This site on the bacterial N-acetyltransferase Gcn5 mixes hydrophobic side chains with charged and polar ones across helices and loops. A binder has to cover the greasy parts without stranding the polar groups beside them. Every structure and binding effect described here is a model's prediction, and none is an experimental finding.

Target: MNRTIRELEPDDIDQIIAYFLEAKHEFLQGMGVNPNKLPDADSWKSLLNQDLNRPLPDKQFYYLIWELDNRPVGHSNINKIVFGQEAYMHLHLWQPQNRQTGHGVYFVNQSINKYFQTFNLQNLFCEPYALNPAPNKTLAKVGFELVKTYETTPGWLTFHQTVNQWVLSKENMPG

Starting nanobody: QVQLQESGGGLVQAGGSLRLSCAASGNTRIILAIGWYRQAPGKEREFVAAIYQKGVTEYADSVKGRFTISRDNAKNTVYLQMNSLKPEDTAVYYCASLDNGYWGQGTQVTVSS

Predicted complex (target, then binder):
Amino acid sequence: MNRTIRELEPDDIDQIIAYFLEAKHEFLQGMGVNPNKLPDADSWKSLLNQDLNRPLPDKQFYYLIWELDNRPVGHSNINKIVFGQEAYMHLHLWQPQNRQTGHGVYFVNQSINKYFQTFNLQNLFCEPYALNPAPNKTLAKVGFELVKTYETTPGWLTFHQTVNQWVLSKENMPG
Amino acid sequence: QVQLQESGGGLVQAGGSLRLSCAASGNTRIILAIGWYRQAPGKEREFVAAIYQKGVTEYADSVKGRFTISRDNAKNTVYLQMNSLKPEDTAVYYCASLDNGYWGQGTQVTVSS
Repeated sequence: MNRTIRELEPDDIDQIIAYFLEAKHEFLQGMGVNPNKLPDADSWKSLLNQDLNRPLPDKQFYYLIWELDNRPVGHSNINKIVFGQEAYMHLHLWQPQNRQTGHGVYFVNQSINKYFQTFNLQNLFCEPYALNPAPNKTLAKVGFELVKTYETTPGWLTFHQTVNQWVLSKENMPG
Repeated sequence: QVQLQESGGGLVQAGGSLRLSCAASGNTRIILAIGWYRQAPGKEREFVAAIYQKGVTEYADSVKGRFTISRDNAKNTVYLQMNSLKPEDTAVYYCASLDNGYWGQGTQVTVSS
């Protein structure tokens, strides 16, 4: 099975949005998303298209598409980007049959390499919902360090929740 | 591409009220959620309140029950009604897009004892 990552293209945006808008509320809540905060598709598409045209130092988002046998199966993105310093990473496998198969560890490793290189990062953060076991297990396997567990509203689409803050430094990147 | 402009700050006595406005202009369709933040001298900026496209609202615990966020979509303006003001509410108040990082210039609120 051939596993690749690539940068977001305009034609990918509808699939990313559909992953959230077509998901069952239980799935969204399980990963810490508040379904009532989801914007309409056209507004969300306009946001992502505008950011695609920004130069790298000005990007607010950066998306990588995950592919199995040249078929898109998920994505990762970063936000809160401080070029040359840090960013916050997010991870999504779109279809249930591809989750918990070991593909996540591979895709996350490839994605972190791309993020560190492209944005010259020193630190990469990830703050999954503490009650969502899958991303927490994946981050540990990839080599992130758990720094703290605390309550916050970690993103604009999320509810107030307990999150685990994981950090990967440039020095500790898997080789 | 997007500009956010705060207004309505000023000096008010404890127990008083103020209403802040955040007017958005430019490509406002990319603004999916608007929040208010505040920063007192020597302190880190803190979240105050937010309103989302579907009308969901959120508040920091320190302001819940005293502050109300609302929106007029026709005017592309978000309001923060601040009641029962306390000296600890003294800060520069910023509006911001939660999703894409646009910030206003800030408006000073000073609550005297």

Both chains are numbered sequentially, without an antibody numbering scheme. Mutations are always in the nanobody, and each step is compared with the current lead, initially the starting design.

## Step 1: E58W

Given E58W, the variant is expected to fall far short of the current lead in binding. Glu58 in CDR2 forms a salt bridge with target Lys37, and the variant has no reliable pose. Tryptophan removes the complementary charge and adds bulk, either of which could be responsible.

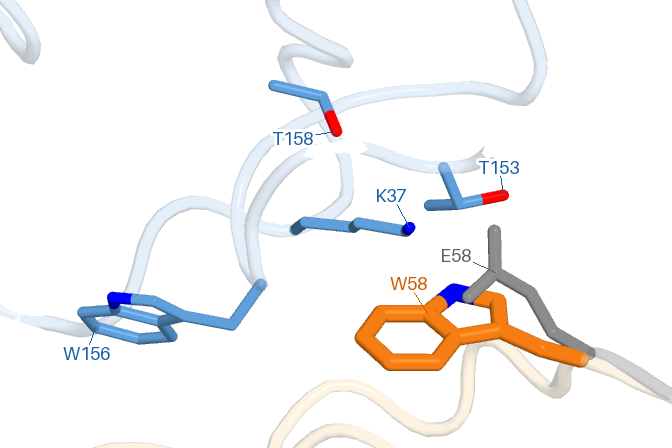
E58W overlaid on the earlier pose near target Lys37 and Trp156, with the old side chain gray, the new one orange and target residues blue. The close-ups each come from a single predicted structure, whose polar contacts are dashed; the text follows the consensus of the predictions, so the two can differ.

## Step 2: L32E

For binding, L32E is predicted to be strongly detrimental. Leu32 in CDR1 nestles against target Pro39, Ser43, Trp44, Leu47 and Trp156. Glutamate yields no dependable pose, plausibly because burying a charge among these mostly nonpolar neighbors is costly.

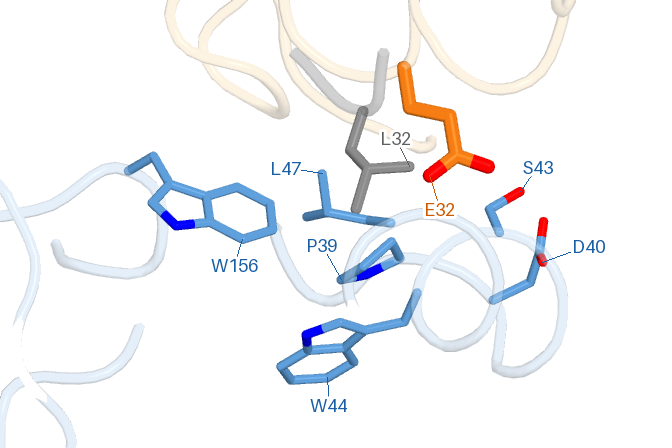
L32E overlaid on the earlier pose, with target Pro39, Trp44, Leu47 and Trp156.

## Step 3: N100S

The N100S variant is modelled to bind about as well as the current lead. Asn100 in CDR3 rests on target Leu47, whereas serine only grazes Leu47, Arg54 and Gln60. That packing seems to contribute little, and the lead keeps asparagine.

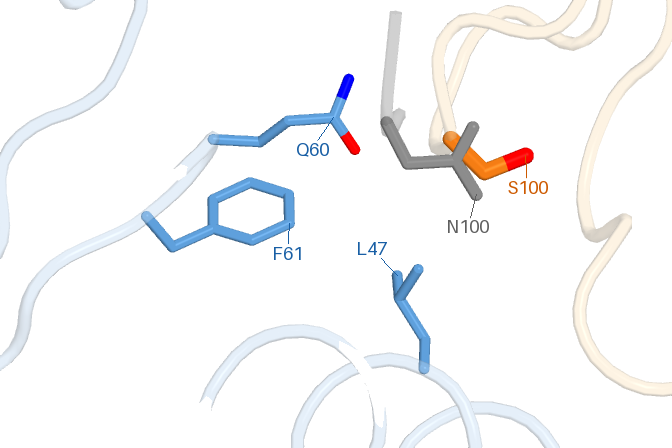
N100S beside target Leu47, Gln60 and Phe61.

## Step 4: Y102F

Y102F probably makes little difference to predicted binding. Tyr102 in CDR3 hydrogen-bonds to target Gln50 and Arg54, while phenylalanine, lacking the hydroxyl, just brushes Arg54. Water may compete for those bonds, limiting their worth. Tyrosine stays.

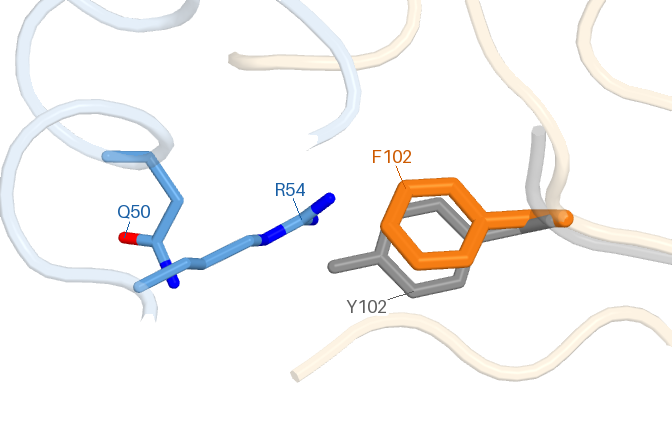
Y102F with target Gln50 and Arg54.

## Step 5: R29Q, Y52I, D99Y

Here R29Q, Y52I and D99Y are examined together. They diminish predicted binding and leave the pose uncertain. In the lead, Arg29 touches target Ser46, and Asp99 lies against target Leu47 and Trp156. Tyr52 packs against and hydrogen-bonds to target Lys37 and Trp156, the latter through its backbone. Isoleucine cannot make such side-chain bonds, but no single mutation can be blamed.

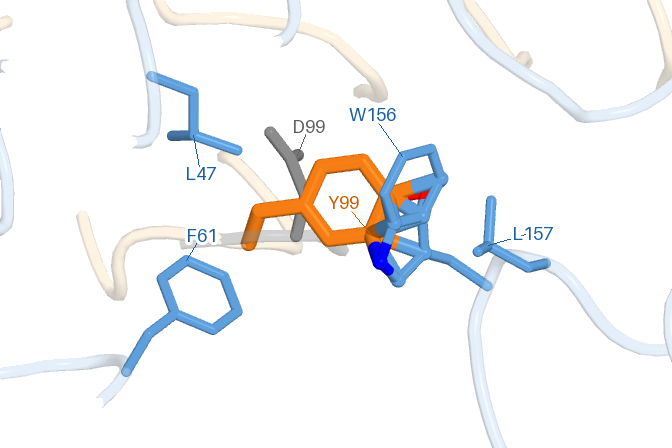
D99Y near target Leu47, Phe61, Trp156 and Leu157.

## Step 6: D99R

With D99R alone, the variant is expected to trail the current lead by a wide margin. No trustworthy pose emerges. A long, positively charged side chain may fit poorly where Asp99 meets target Leu47 and Trp156.

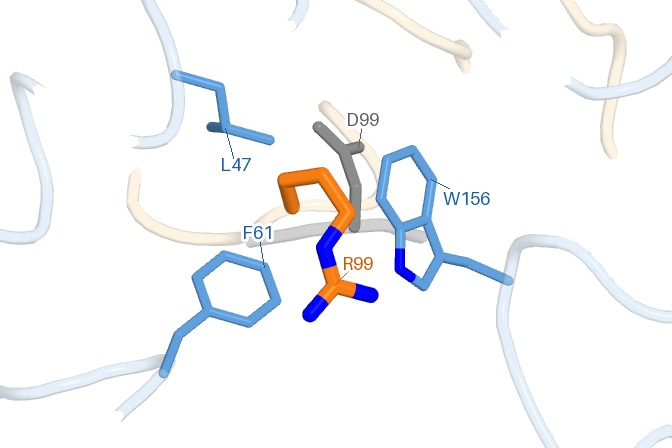
D99R near target Leu47, Phe61 and Trp156.

## Step 7: I30L

I30L is predicted to be neutral for binding. Ile30 in CDR1 packs against target Ser46 and Leu47. Leucine meets target Gln50 instead, and binder Leu32 loses touch with target Trp44. The rearrangement offers no clear gain and is not kept.

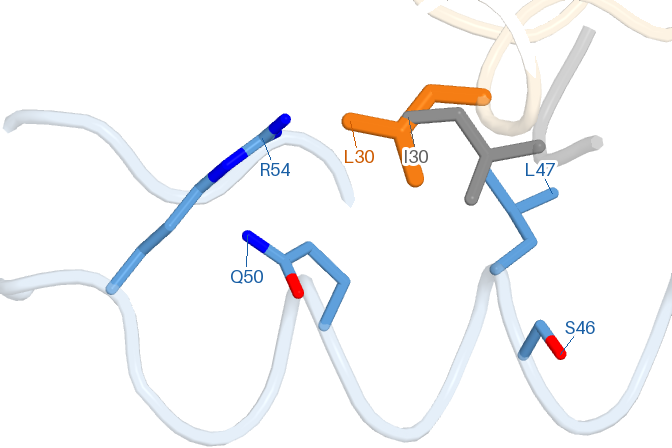
I30L with target Ser46, Leu47 and Gln50.

## Step 8: L98Y, D99G, G101E

The variant with L98Y, D99G and G101E in CDR3 is expected to bind more avidly than the current lead, and replaces it. Leu98 only skims target Trp156, whereas tyrosine covers target Leu47, Trp156 and Leu157. Gly99 gives up the aspartate's packing, perhaps making room for that ring. Gly101 has almost no contact, but Glu101 forms a salt bridge with target Arg54 and a hydrogen bond to Gln50, despite approaching the like-charged Asp51.

Binder Ala33, Tyr37 and Asn100 also gain contact with target Trp156, while Leu32 loses it and Tyr52 loses its hydrogen bond to target Lys37. Better hydrophobic coverage and charge pairing could both help, and the credit belongs to the set.

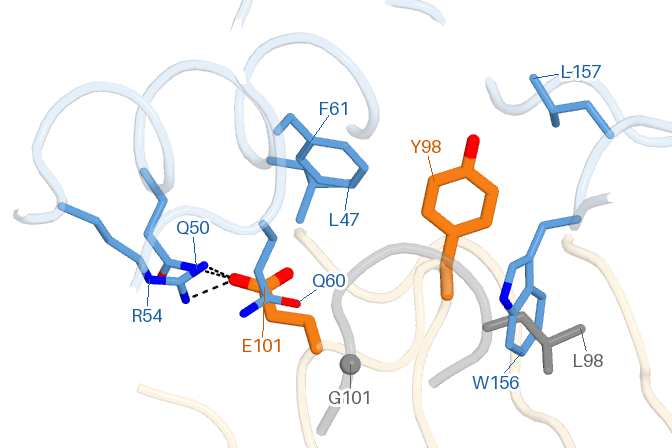
L98Y and G101E with target Leu47, Gln50, Arg54, Trp156 and Leu157.

## Step 9: I30T, E58K, G99A

I30T, E58K and G99A together probably impair binding severely, with no credible pose predicted. Threonine makes the contact with target Ser46 and Leu47 more polar, lysine faces the like charge of target Lys37, and alanine adds a methyl near target Phe61 and Trp156. Charge repulsion is a reasonable suspect, though this step cannot separate the three.

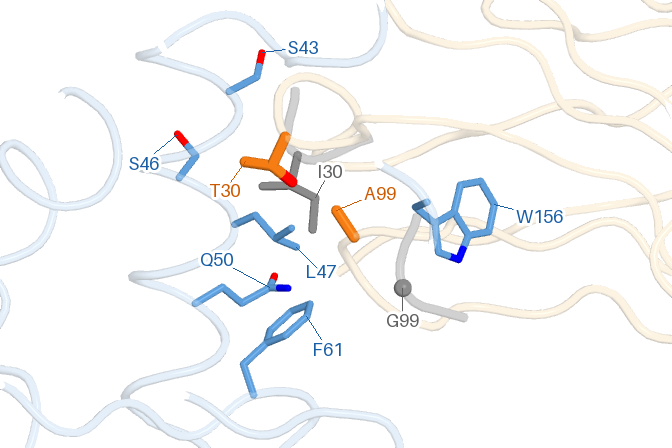
I30T and G99A overlaid on the earlier pose, with target Ser46, Leu47, Phe61 and Trp156.

## Step 10: Q53L

This step examines Q53L, which sharply diminishes predicted binding. Gln53 in CDR2 lies on target Pro39 and hydrogen-bonds to Ser43 and to both the side chain and backbone of Asp40. Leucine gives no settled pose, presumably because it leaves those polar groups without a partner.

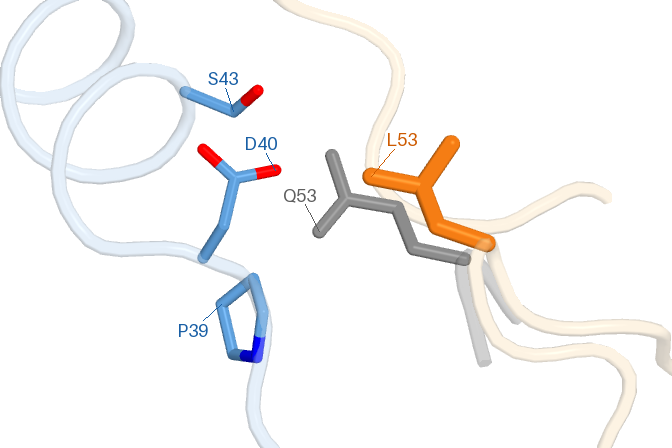
Q53L with target Pro39, Asp40 and Ser43.

## Step 11: G99Y

Given G99Y, the variant is expected to bind far less well than the current lead. Gly99 makes only glancing contact with target Gln60, Phe61 and Trp156, and tyrosine cannot be placed with confidence. A second large ring next to binder Tyr98 may overcrowd the loop.

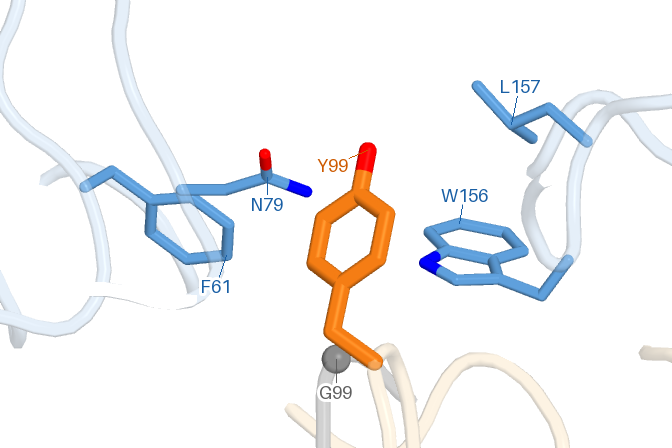
G99Y near target Phe61, Trp156 and Leu157.

## Step 12: L32I

For binding, L32I is predicted to be beneficial, and the variant becomes the current lead. Isoleucine retains leucine's contacts with target Pro39 and Ser43 but drops Trp44 and Leu47, and binder Gln53 loses its bond to the target Asp40 side chain. These losses do not explain the gain. Isoleucine stays nonpolar, unlike the earlier glutamate, and its branching may better suit the local backbone.

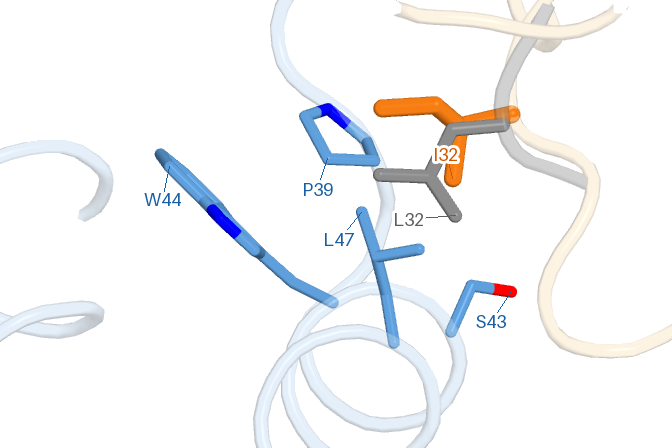
L32I with target Pro39, Ser43, Trp44 and Leu47.

## Step 13: G99S

The G99S variant is computed to bind less avidly than the current lead. Glycine lightly touches target Gln60 and Trp156, whereas serine packs against Phe61, and binder Glu101 moves away from target Asp51. Neither change accounts for the decline. The loop may need glycine's small size or backbone freedom.

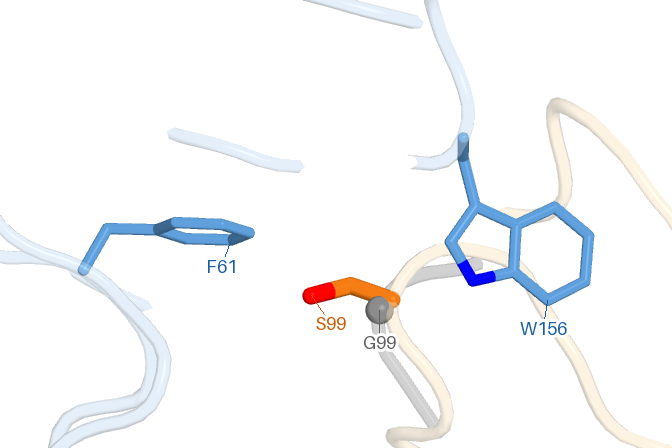
G99S beside target Phe61 and Trp156.

## Step 14: K54F

K54F probably weakens binding greatly, according to the prediction. Lys54 in CDR2 leans on target Asn36, and phenylalanine produces no convincing pose. A rigid ring may suit this polar spot less than a flexible, charged chain, although one lost contact hardly explains so large an effect.

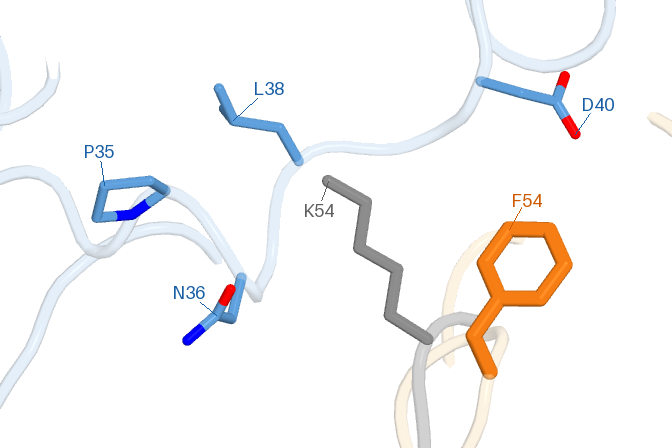
K54F overlaid on the earlier pose, with target Pro35, Asn36 and Asp40.

## Step 15: R29S, G35A, Y52I

Here R29S, G35A and Y52I are combined. Predicted binding drops steeply and the pose is unresolved. In the lead, Arg29 hydrogen-bonds to target Ser46 and, through its own backbone, to Ser43. Gly35 sits just within reach of target Trp156, where a methyl could crowd, and Tyr52 engages target Lys37 and Trp156. Both variants carrying Y52I fare poorly, but neither isolates it.

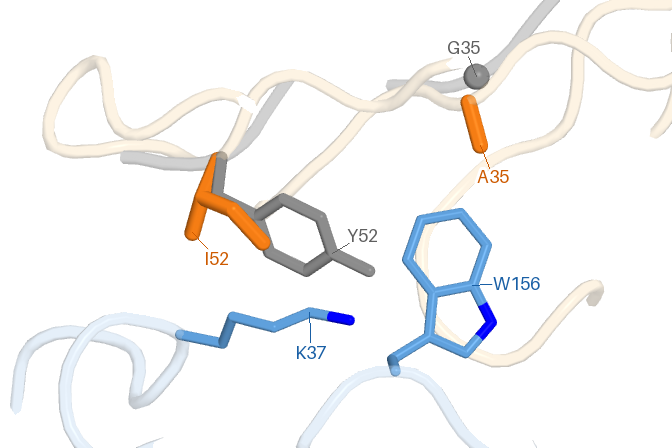
Y52I and G35A with target Lys37 and Trp156.

## Step 16: I30T

Given I30T alone, the variant is expected to surpass the current lead by far, and takes its place. Threonine keeps isoleucine's packing on target Ser46 and Leu47 and adds Gln50. CDR3 also shifts: Asn100 and the Gly99 backbone hydrogen-bond to target Arg54, and the Glu101 backbone to target Gln60. Glu101 no longer packs on target Arg54 or lies near Asp51, and binder Arg29 stops packing on target Ser46.

Threonine branches like isoleucine but is smaller and more polar, which may suit this partly polar helix and let CDR3 settle. The loss in step 9 therefore more likely reflects E58K or G99A, although the background differs.

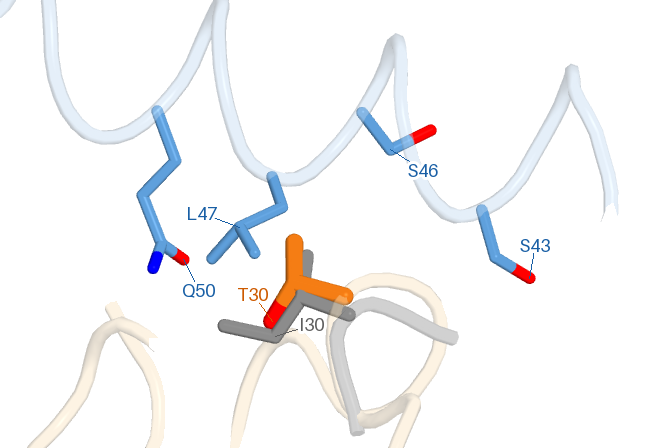
I30T with target Ser43, Ser46, Leu47 and Gln50.

## What the target wants

The best design overall carries I30T, L32I, L98Y, D99G and G101E. It has a confidently modelled interface and is predicted to bind far better than the start.

Final nanobody: QVQLQESGGGLVQAGGSLRLSCAASGNTRTIIAIGWYRQAPGKEREFVAAIYQKGVTEYADSVKGRFTISRDNAKNTVYLQMNSLKPEDTAVYYCASYGNEYWGQGTQVTVSS

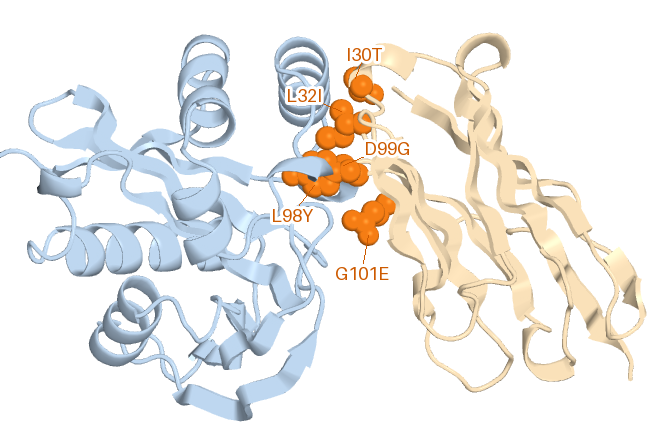
The final complex, with the target pale blue, the binder pale orange and the mutated side chains as orange spheres.

The predictions favor nonpolar cover for target Leu47, Phe61, Trp156 and Leu157, supplied by binder Tyr98, with Ala33, Tyr37 and Tyr52 also against Trp156. CDR1 does best with compact, branched residues: polar Thr30 against target Ser46, Leu47 and Gln50, and hydrophobic Ile32 against target Pro39 and Ser43.

Around this core, they favor polar partners: binder Gln53 for the target's Asp40 backbone and Ser43, and binder Glu58 for target Lys37. Binder residues 99 to 102 hydrogen-bond with target Gln50, Arg54, Asp58, Gln60 and Trp156, though positions 100 and 102 tolerate conservative changes in the starting design.

The predictions argue against a negative charge at binder position 32, against the hydrophobic replacements tried at 53, 54 and 58, and against enlarging Gly99, even to serine.